# Nanobody swaps at the loop surface of a pentapeptide repeat protein

The binder covers a patch of loops on a pentapeptide repeat-containing protein from Cyanophyceae. The patch runs from the target's N-terminus across a few nonpolar side chains to a charged region rich in arginine. The binder is a nanobody (VHH). Every structure and every effect on binding here is computed, not measured.

Target sequence: MTTLDFSELLARYRAGDRRFQGVNIEHADAFECDLRDIDLVAAIIDNAYLPYGNLSRANLQELVVKQGNLGDAKLPNSNLNRARLNGVNLSRADLRYCRLRETRLSGCNLSGADLTGADLTGADLTEADLTGADLTEADLSDACLIGATFFRAVNLDVSNAKCDRTTILPDGHYYP

Starting nanobody: EVQLVESGGGLVQAGGSLRLSCVASGIIVSDNSLAWYRQPPGNERDWVATIGDEDSYYADSVKGRFTVSRDNAKNTLYLQMNSLEPEDTATYYCWDVDTEIWGQGTLVTVSS

Folding the sequences together gives this model.
């Protein structure tokens, strides 16, 4: 596959380029990087280390992150529909008003994440850690919550989600 | 084992059309993210299109001319290529995102 060095991506971004659809990046490593409004549709990032990165309003549909740490990253209003983020660290990330329909988030660390107003319809949150997450007005319809923990999560509504006896509710009890 | 087998390539005049097929086994086309890539002569593989559940995504160079689709009963991914240009000359591959398996490729040559 054609690869793009992340340093080249950053240089092009600073020059005003926002279109990076389908690029393959082996290592994306930057502290507090500014990637607002970036278009990474169908991109593949093998290894991401982007703590505190600003990905506000990014188009991340079909994005693959094979492994990564996006702790404390800012992604409000981003589109992550059908992205594959299994096992990624998104602890304390700002995900307010994100589109996360059918997103694969199995095993993700979402502890302390802000998911206010996020659309998680059909998302795979199997075994994800949402400890202390804010789910105010989040839509979890058809999301898979098997094995996930919502210990101390705020405003969780699972009425239309797929839970089982392995799902941990905000009070620390398993789903009945 | 996972296998992807492309077919439908060939020689075509500029402005012509071709339909490529990718027959899958060992995976279910409707459950996986599948993509088309192409390798122009002397170059690396470049992204062409990704098929999603209800949406499809295209590289700017092919948008409006190429269409991806699938036939779930035949477990087959298609690439309809219209208004072909000499710059579309490449070996076309289908690729499964989740297993990272490539097909063998099918050559498309667009003559001016």
């Amino acid at each position: 596959m054609t690869t793009l060095d992340f340093s080249e991506l950053l240089a092009r971004y600073r020059a005003g380029d926002r279109r990076f659809q389908g690029v393959n990046i082996e290592h994306a490593d930057a502290f507090e990087c500014d990637l607002r409004d970036i278009d990474l549709v169908a991109a593949i990032i093998d290894n991401a280390y982007l703590p505190y990165g600003n990905l506000s309003r990014a188009n991340l549909q079909e994005l693959v992150v094979k492994q990564g740490n996006l702790g404390d990253a800012k992604l409000p209003n981003s589109n992550l529909n059908r992205a594959r983020l299994n096992g990624v660290n998104l602890s304390r990330a700002d995900l307010r008003y994100c589109r996360l329909r059918e997103t694969r988030l199995s095993g993700c660390n979402l502890s302390g994440a802000d998911l206010t107003g996020a659309d998680l319809t059909g998302a795979d949150l199997t075994e994800a850690d949402l400890t202390g997450a804010d789910l105010t007005e989040a839509d979890l319809s058809d999301a898979c919550l098997i094995g996930a923990t919502f210990f101390r999560a705020v405003n969780l509504d699972v009425s239309n989600a797929k839970c089982d006896r392995t799902t941990i509710l905000p009070d620390g009890h398993y789903y009945p | 084992e996972v296998q992807l087998v492309e077919s439908g390539g060939g020689l075509v005049q500029a402005g012509g059309s071709l339909r490529l097929s990718c027959v899958a086994s060992g995976i279910i086309v409707s459950d996986n993210s599948l993509a088309w890539y192409r390798q122009p002569p002397g170059n690396e593989r470049d992204w062409v299109a990704t098929i999603g559940d209800e949406d499809s995504y295209y590289a700017d160079s092919v948008k409006g001319r190429f269409t991806v689709s699938r036939d779930n009963a035949k477990n087959t991914l298609y690439l309809q290529m219209n208004s072909l240009e000499p710059e579309d000359t490449a070996t076309y591959y289908c690729w499964d995102v989740d297993t990272e398996i490539w097909g063998q490729g099918t050559l498309v040559t667009v003559s001016s």

Numbering is sequential along each chain, not an antibody scheme. At the start, the nanobody's framework lies against target M1, T2, R19, Q21, G22 and A42, while its CDR loops reach the region around target E62, K66, R82, R84 and R104. Each trial makes one or more swaps in the template, the best design so far, and is compared with it.

## Trial 1: Y57A

Binder Y57, in CDR2, rests against target V41, Q61 and E62 and hydrogen bonds to Q61. With alanine there, computed binding goes down sharply, and the variant has no reliable pose. A methyl group probably cannot cover the surface that the ring does.

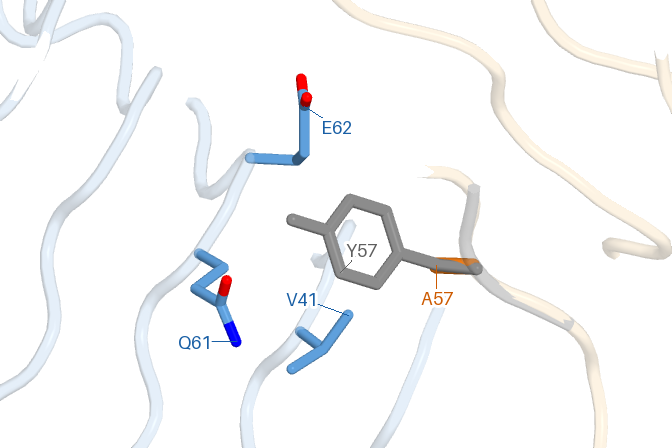
Y57A overlaid on the template's pose, with the old side chain gray, the new one orange, and target V41, Q61 and E62 blue. Each close-up shows one of several predicted models, with close polar atoms joined by dashes; the text counts only contacts that most of the models share.

## Trial 2: D53N and V97P

In CDR2, D53 lies against target R82, close to the like charge of target E102. In CDR3, V97 only grazes target V64 and R84. The pair gives a better predicted binder and becomes the template.

N53 stays against R82 and hydrogen bonds to E102, while P97 settles against R84. Removing the repulsion between acids may help, as may a stiffer CDR3, but neither swap can be credited separately.

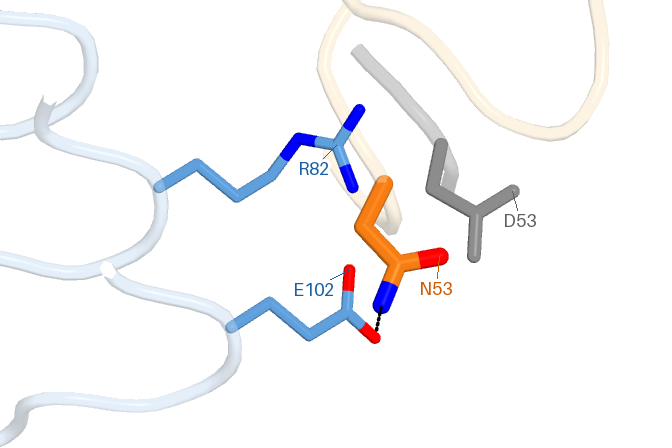
D53N beside target R82 and E102.

## Trial 3: S33R and T50E

S33, in CDR1, hydrogen bonds to target E62 and R82, and T50, in CDR2, leans on that same glutamate. The variant is expected to be a much weaker binder and cannot be placed with confidence. Arginine may be too long and too positive beside R82, and the new glutamate may be repelled by E62.

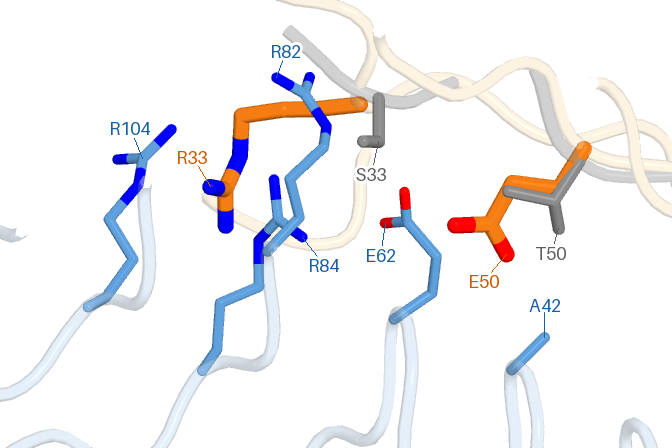
S33R and T50E overlaid on the template's pose, with target A42, E62, R82, R84 and R104.

## Trial 4: N32Y and P97D

N32, in CDR1, makes only glancing contact with target R82 and R104, while binder P97 sits against target R84. Computed binding falls steeply, and the pose is uncertain. An acid near R84 looks complementary, but the loss of proline's shape or the bulk of tyrosine could outweigh any attraction.

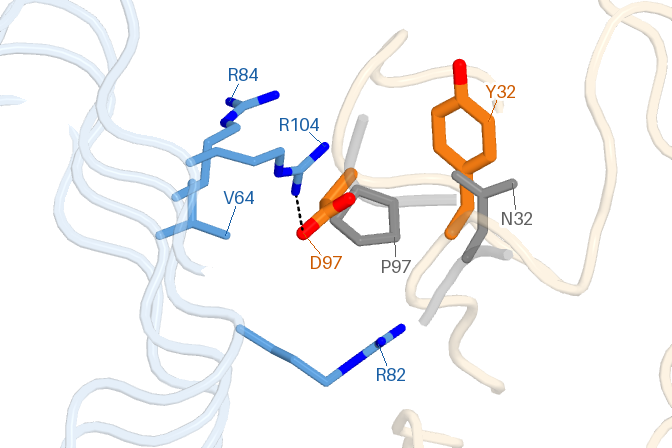
N32Y and P97D with target V64, R82, R84 and R104.

## Trial 5: G52V

G52, in CDR2, sits just within reach of target E62 and R82. Valine makes this a far poorer predicted binder, with no dependable pose. A residue with little contact can still matter: glycine probably allows a close approach, or a backbone shape, that a branched side chain does not.

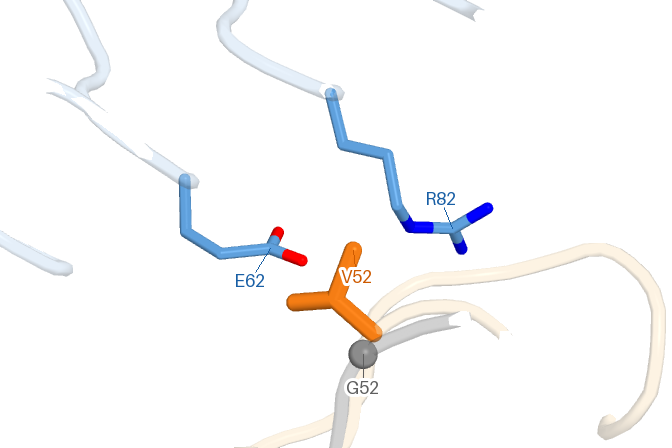
G52V overlaid on the template's pose, near target E62 and R82.

## Trial 6: D98Q

D98, in CDR3, forms salt bridges with target R84 and R104. With glutamine, computed binding goes far down, and no clear binding mode emerges. The likely cause is that a neutral amide gives up the charge pairing and offers little in return.

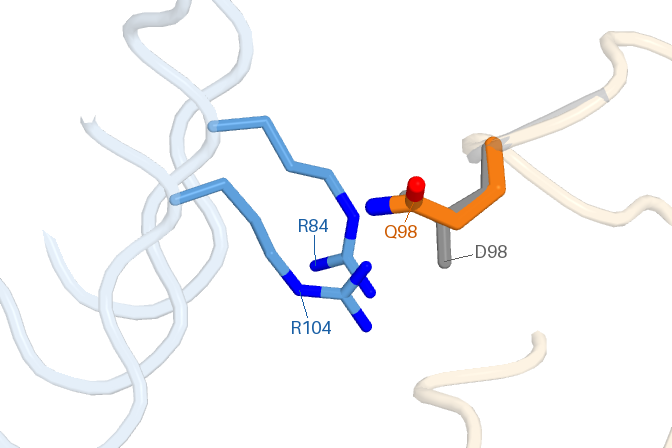
D98Q overlaid on the template's pose, with target R84 and R104.

## Trial 7: G52H and N53Y

Both swaps put rings into CDR2, where G52 skims target E62 and R82, and N53 touches R82 and hydrogen bonds to target E102. The result is a much poorer predicted binder whose placement is unresolved. Losing G52 could be enough, as the valine swap suggests, though tyrosine may add to the crowding.

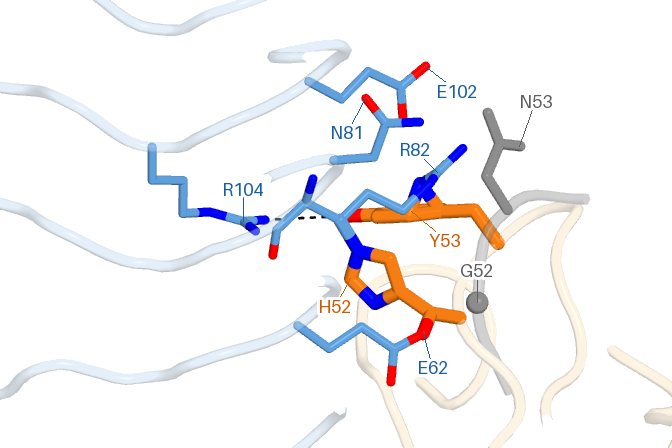
G52H and N53Y among target E62, N81, R82, E102 and R104.

## Trial 8: S33I

Isoleucine replaces the binder serine that hydrogen bonds to target E62 and R82. This design is expected to bind far more weakly, and its contacts cannot be assigned reliably. A larger, nonpolar side chain presumably crowds these charged groups while giving them no hydrogen-bond partner.

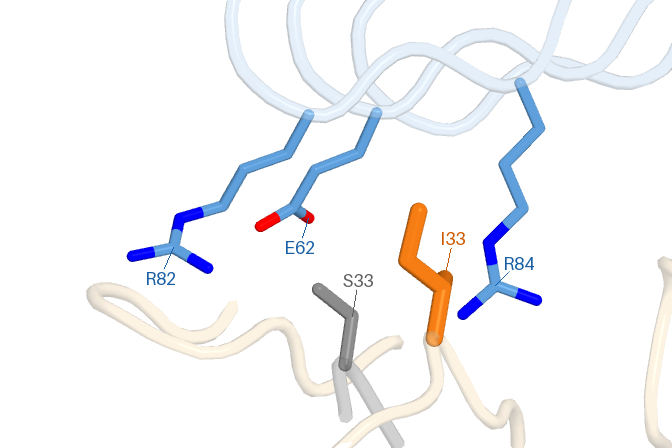
S33I with target E62, R82 and R84.

## Trial 9: S33A and G52N

Binder S33 and G52 both face target E62 and R82, the serine through hydrogen bonds and the glycine through faint contact. Computed binding drops a long way, leaving no trustworthy pose. Alanine lacks the hydroxyl and asparagine fills space that glycine leaves open, so either could be responsible.

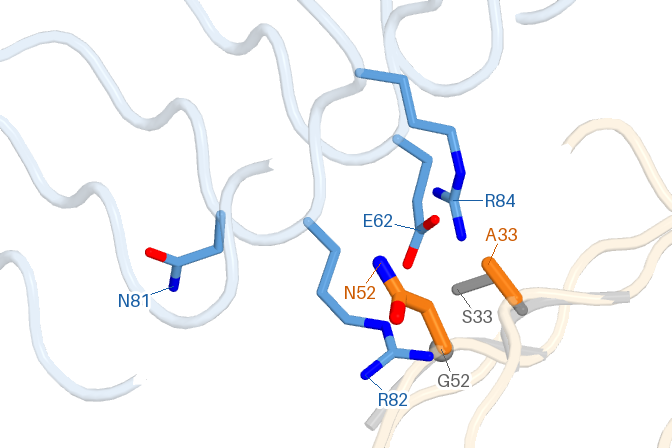
S33A and G52N overlaid on the template's pose, with target E62, N81, R82 and R84.

## Trial 10: Y57F

The ring of binder Y57 covers target V41, Q61 and E62, and the residue also hydrogen bonds to Q61. The phenylalanine version is expected to be a stronger binder, so F57 joins N53 and P97 in the template.

F57 covers the same residues without the hydrogen bond. Taken with Y57A, this suggests that the ring is what counts. The hydroxyl may cost more to pull out of water than its bond repays.

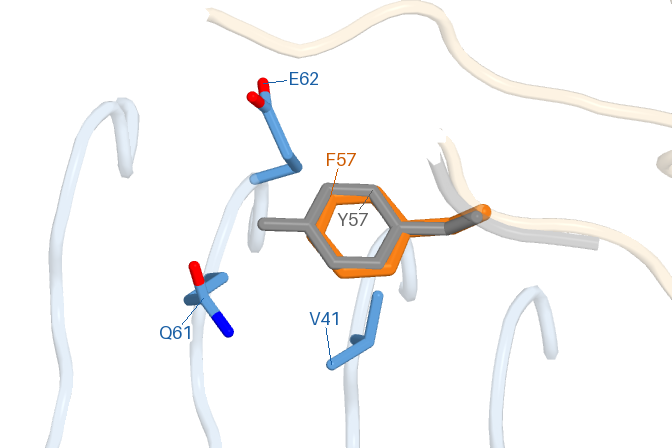
Y57F against target V41, Q61 and E62.

## Trial 11: T50V and P97Y

Binder T50 touches target E62, and binder P97 touches target R84. Swapping both yields a far poorer predicted binder.

V50 still meets E62, and Y97 reaches target V64 as well as R84, so the contacts do not explain the loss. Removing a hydroxyl beside an acid and freeing the CDR3 backbone are both possible causes.

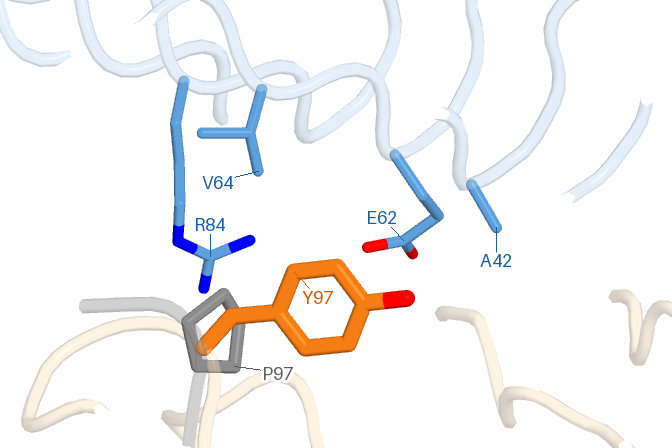
P97Y with target A42, E62, V64 and R84.

## Trial 12: S33H and T50N

These swaps keep both binder positions polar, where S33 hydrogen bonds to target E62 and R82 and T50 rests on E62. Computed binding goes down by a wide margin.

H33 lies against R82 and hydrogen bonds to it, while N50 takes over the bond to E62. Since these partners remain engaged, the contacts give no clear explanation. The site may need small side chains as well as polar ones.

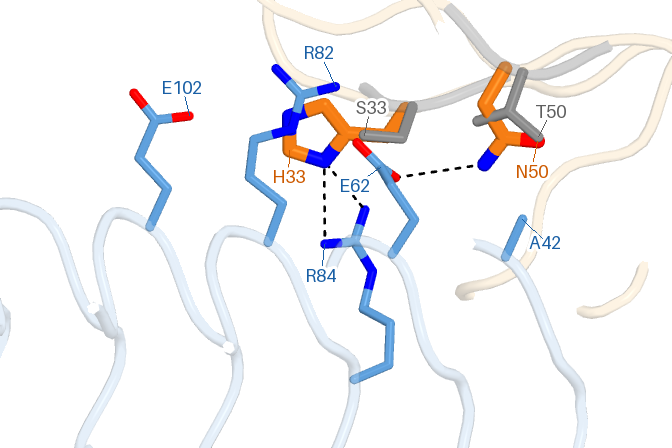
S33H and T50N with target A42, E62, R82, R84 and E102.

## Trial 13: N53G

Glycine removes the CDR2 side chain at N53, which lies along target R82 and hydrogen bonds to target E102. Computed binding goes up greatly, and G53 is carried into the template.

G53 hardly meets R82, so its own contacts do not account for the gain, and the bond to E102 appears dispensable. In this design R82 hydrogen bonds to the backbone of binder G52 and forms a salt bridge with binder D55. Adjacent glycines may let CDR2 fit around the arginine more comfortably.

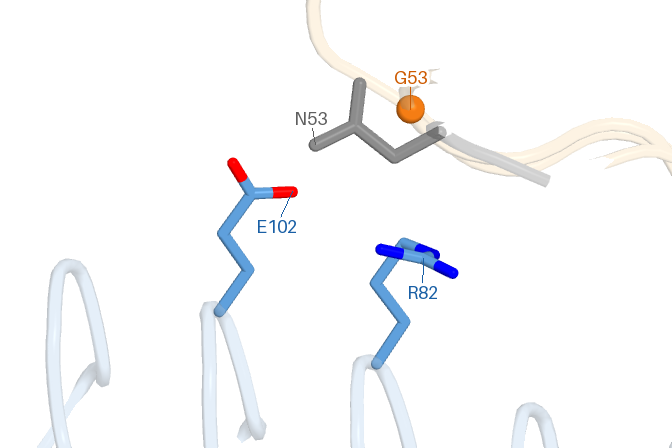
N53G near target R82 and E102.

## Trial 14: W95L and D98Y

In CDR3, W95 rests on target I44, and D98 pairs with target R84 and R104. Predicted binding is about the same, and the template is kept.

L95 has no steady contact, while Y98 lies against target V64 and R84. Binder N32 and the backbone of D31 gain hydrogen bonds to target R104, as does the backbone of binder R45 to target T2. Target R84 loses its bond to binder S33 and its contact with P97. Gains and losses may cancel, with tyrosine's ring perhaps replacing the salt bridges in a way glutamine cannot.

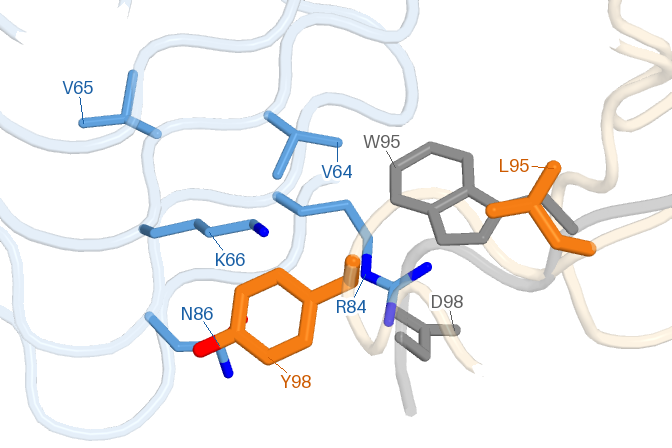
W95L and D98Y with the template overlaid on the new pose, showing target V64, V65, K66, R84 and N86.

## Trial 15: S33F

In the current template, binder S33 hydrogen bonds to target E62 and R84. Phenylalanine is expected to make a much weaker binder, and no convincing pose is found. As with isoleucine, nonpolar bulk seems ill suited to this cluster of charges.

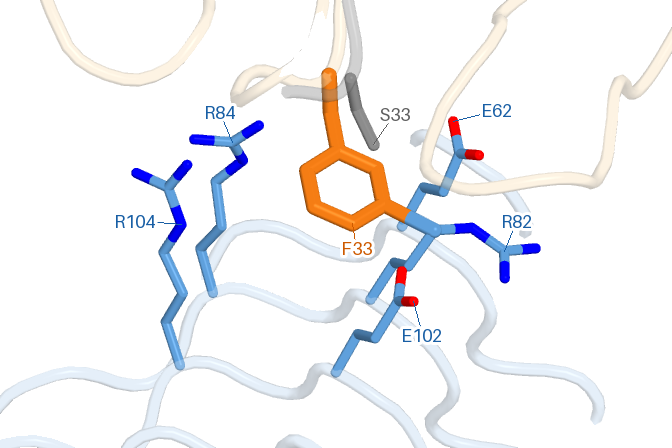
S33F among target E62, R82, R84, E102 and R104.

## Trial 16: N32D

Binder N32 now only brushes target R104. Aspartate leaves computed binding essentially unchanged and is not adopted. D32 forms a salt bridge with R104, and its backbone hydrogen bonds to target R82. These new interactions may only repay the cost of displacing water.

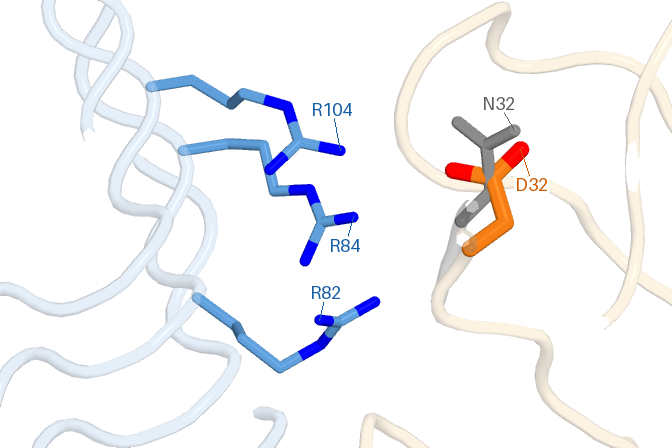
N32D with target R82, R84 and R104.

## Trial 17: D31G

D31, in CDR1, has only slight contact with target R104 in the template. The glycine variant is neither a better nor a poorer predicted binder, so the template stands. The backbone of G31 hydrogen bonds to target R82, and the aspartate side chain appears to contribute little.

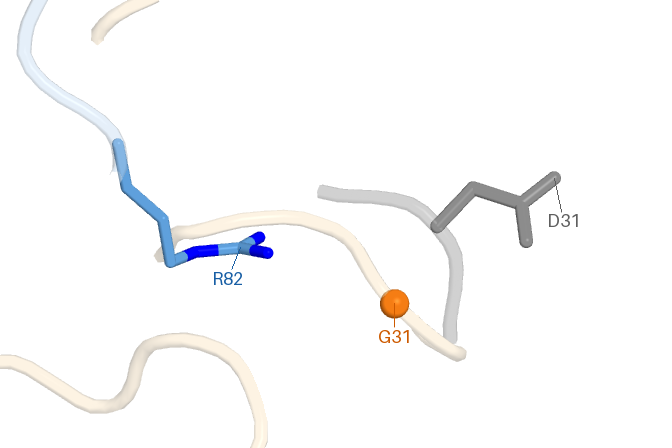
D31G beside target R82.

## The design with D53G, Y57F and V97P

The overall best is the template from trial 13, which is expected to be a far stronger binder than the start and has a confidently predicted interface.

Final nanobody: EVQLVESGGGLVQAGGSLRLSCVASGIIVSDNSLAWYRQPPGNERDWVATIGGEDSFYADSVKGRFTVSRDNAKNTLYLQMNSLEPEDTATYYCWDPDTEIWGQGTLVTVSS

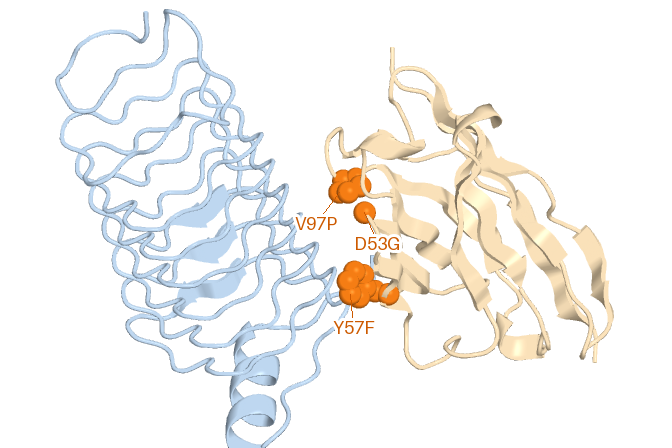
The whole final complex, with the target pale blue, the binder pale orange, and side chains that differ from the start as orange spheres.

## What the predictions favor

The predictions favor an aromatic ring at binder position 57, phenylalanine over tyrosine, to cover target V41, Q61 and E62. Around target E62, R82 and R84 they favor small binder residues: a hydrogen-bonding serine at 33 and glycines at 52 and 53. T50 and P97 are reasonable to keep, though neither is swapped alone.

Binder acids meet the target's basic residues, D55 with R82, D60 with R19, D98 with R84 and R104, and E100 with K66. Binder W95 rests on target I44, although W95L together with D98Y is tolerated. In the framework, Y37, E44, R45, D46 and W102 hold the target's N-terminus, and W47 covers target Q21, G22 and A42. No trial tests these framework contacts.

The predictions disfavor bulk at binder positions 33 and 52, losing the ring at 57, and replacing the acid at 98 with glutamine. They are indifferent to D31G and N32D. On this surface, room for the loops to fit appears to matter more than added polar contacts.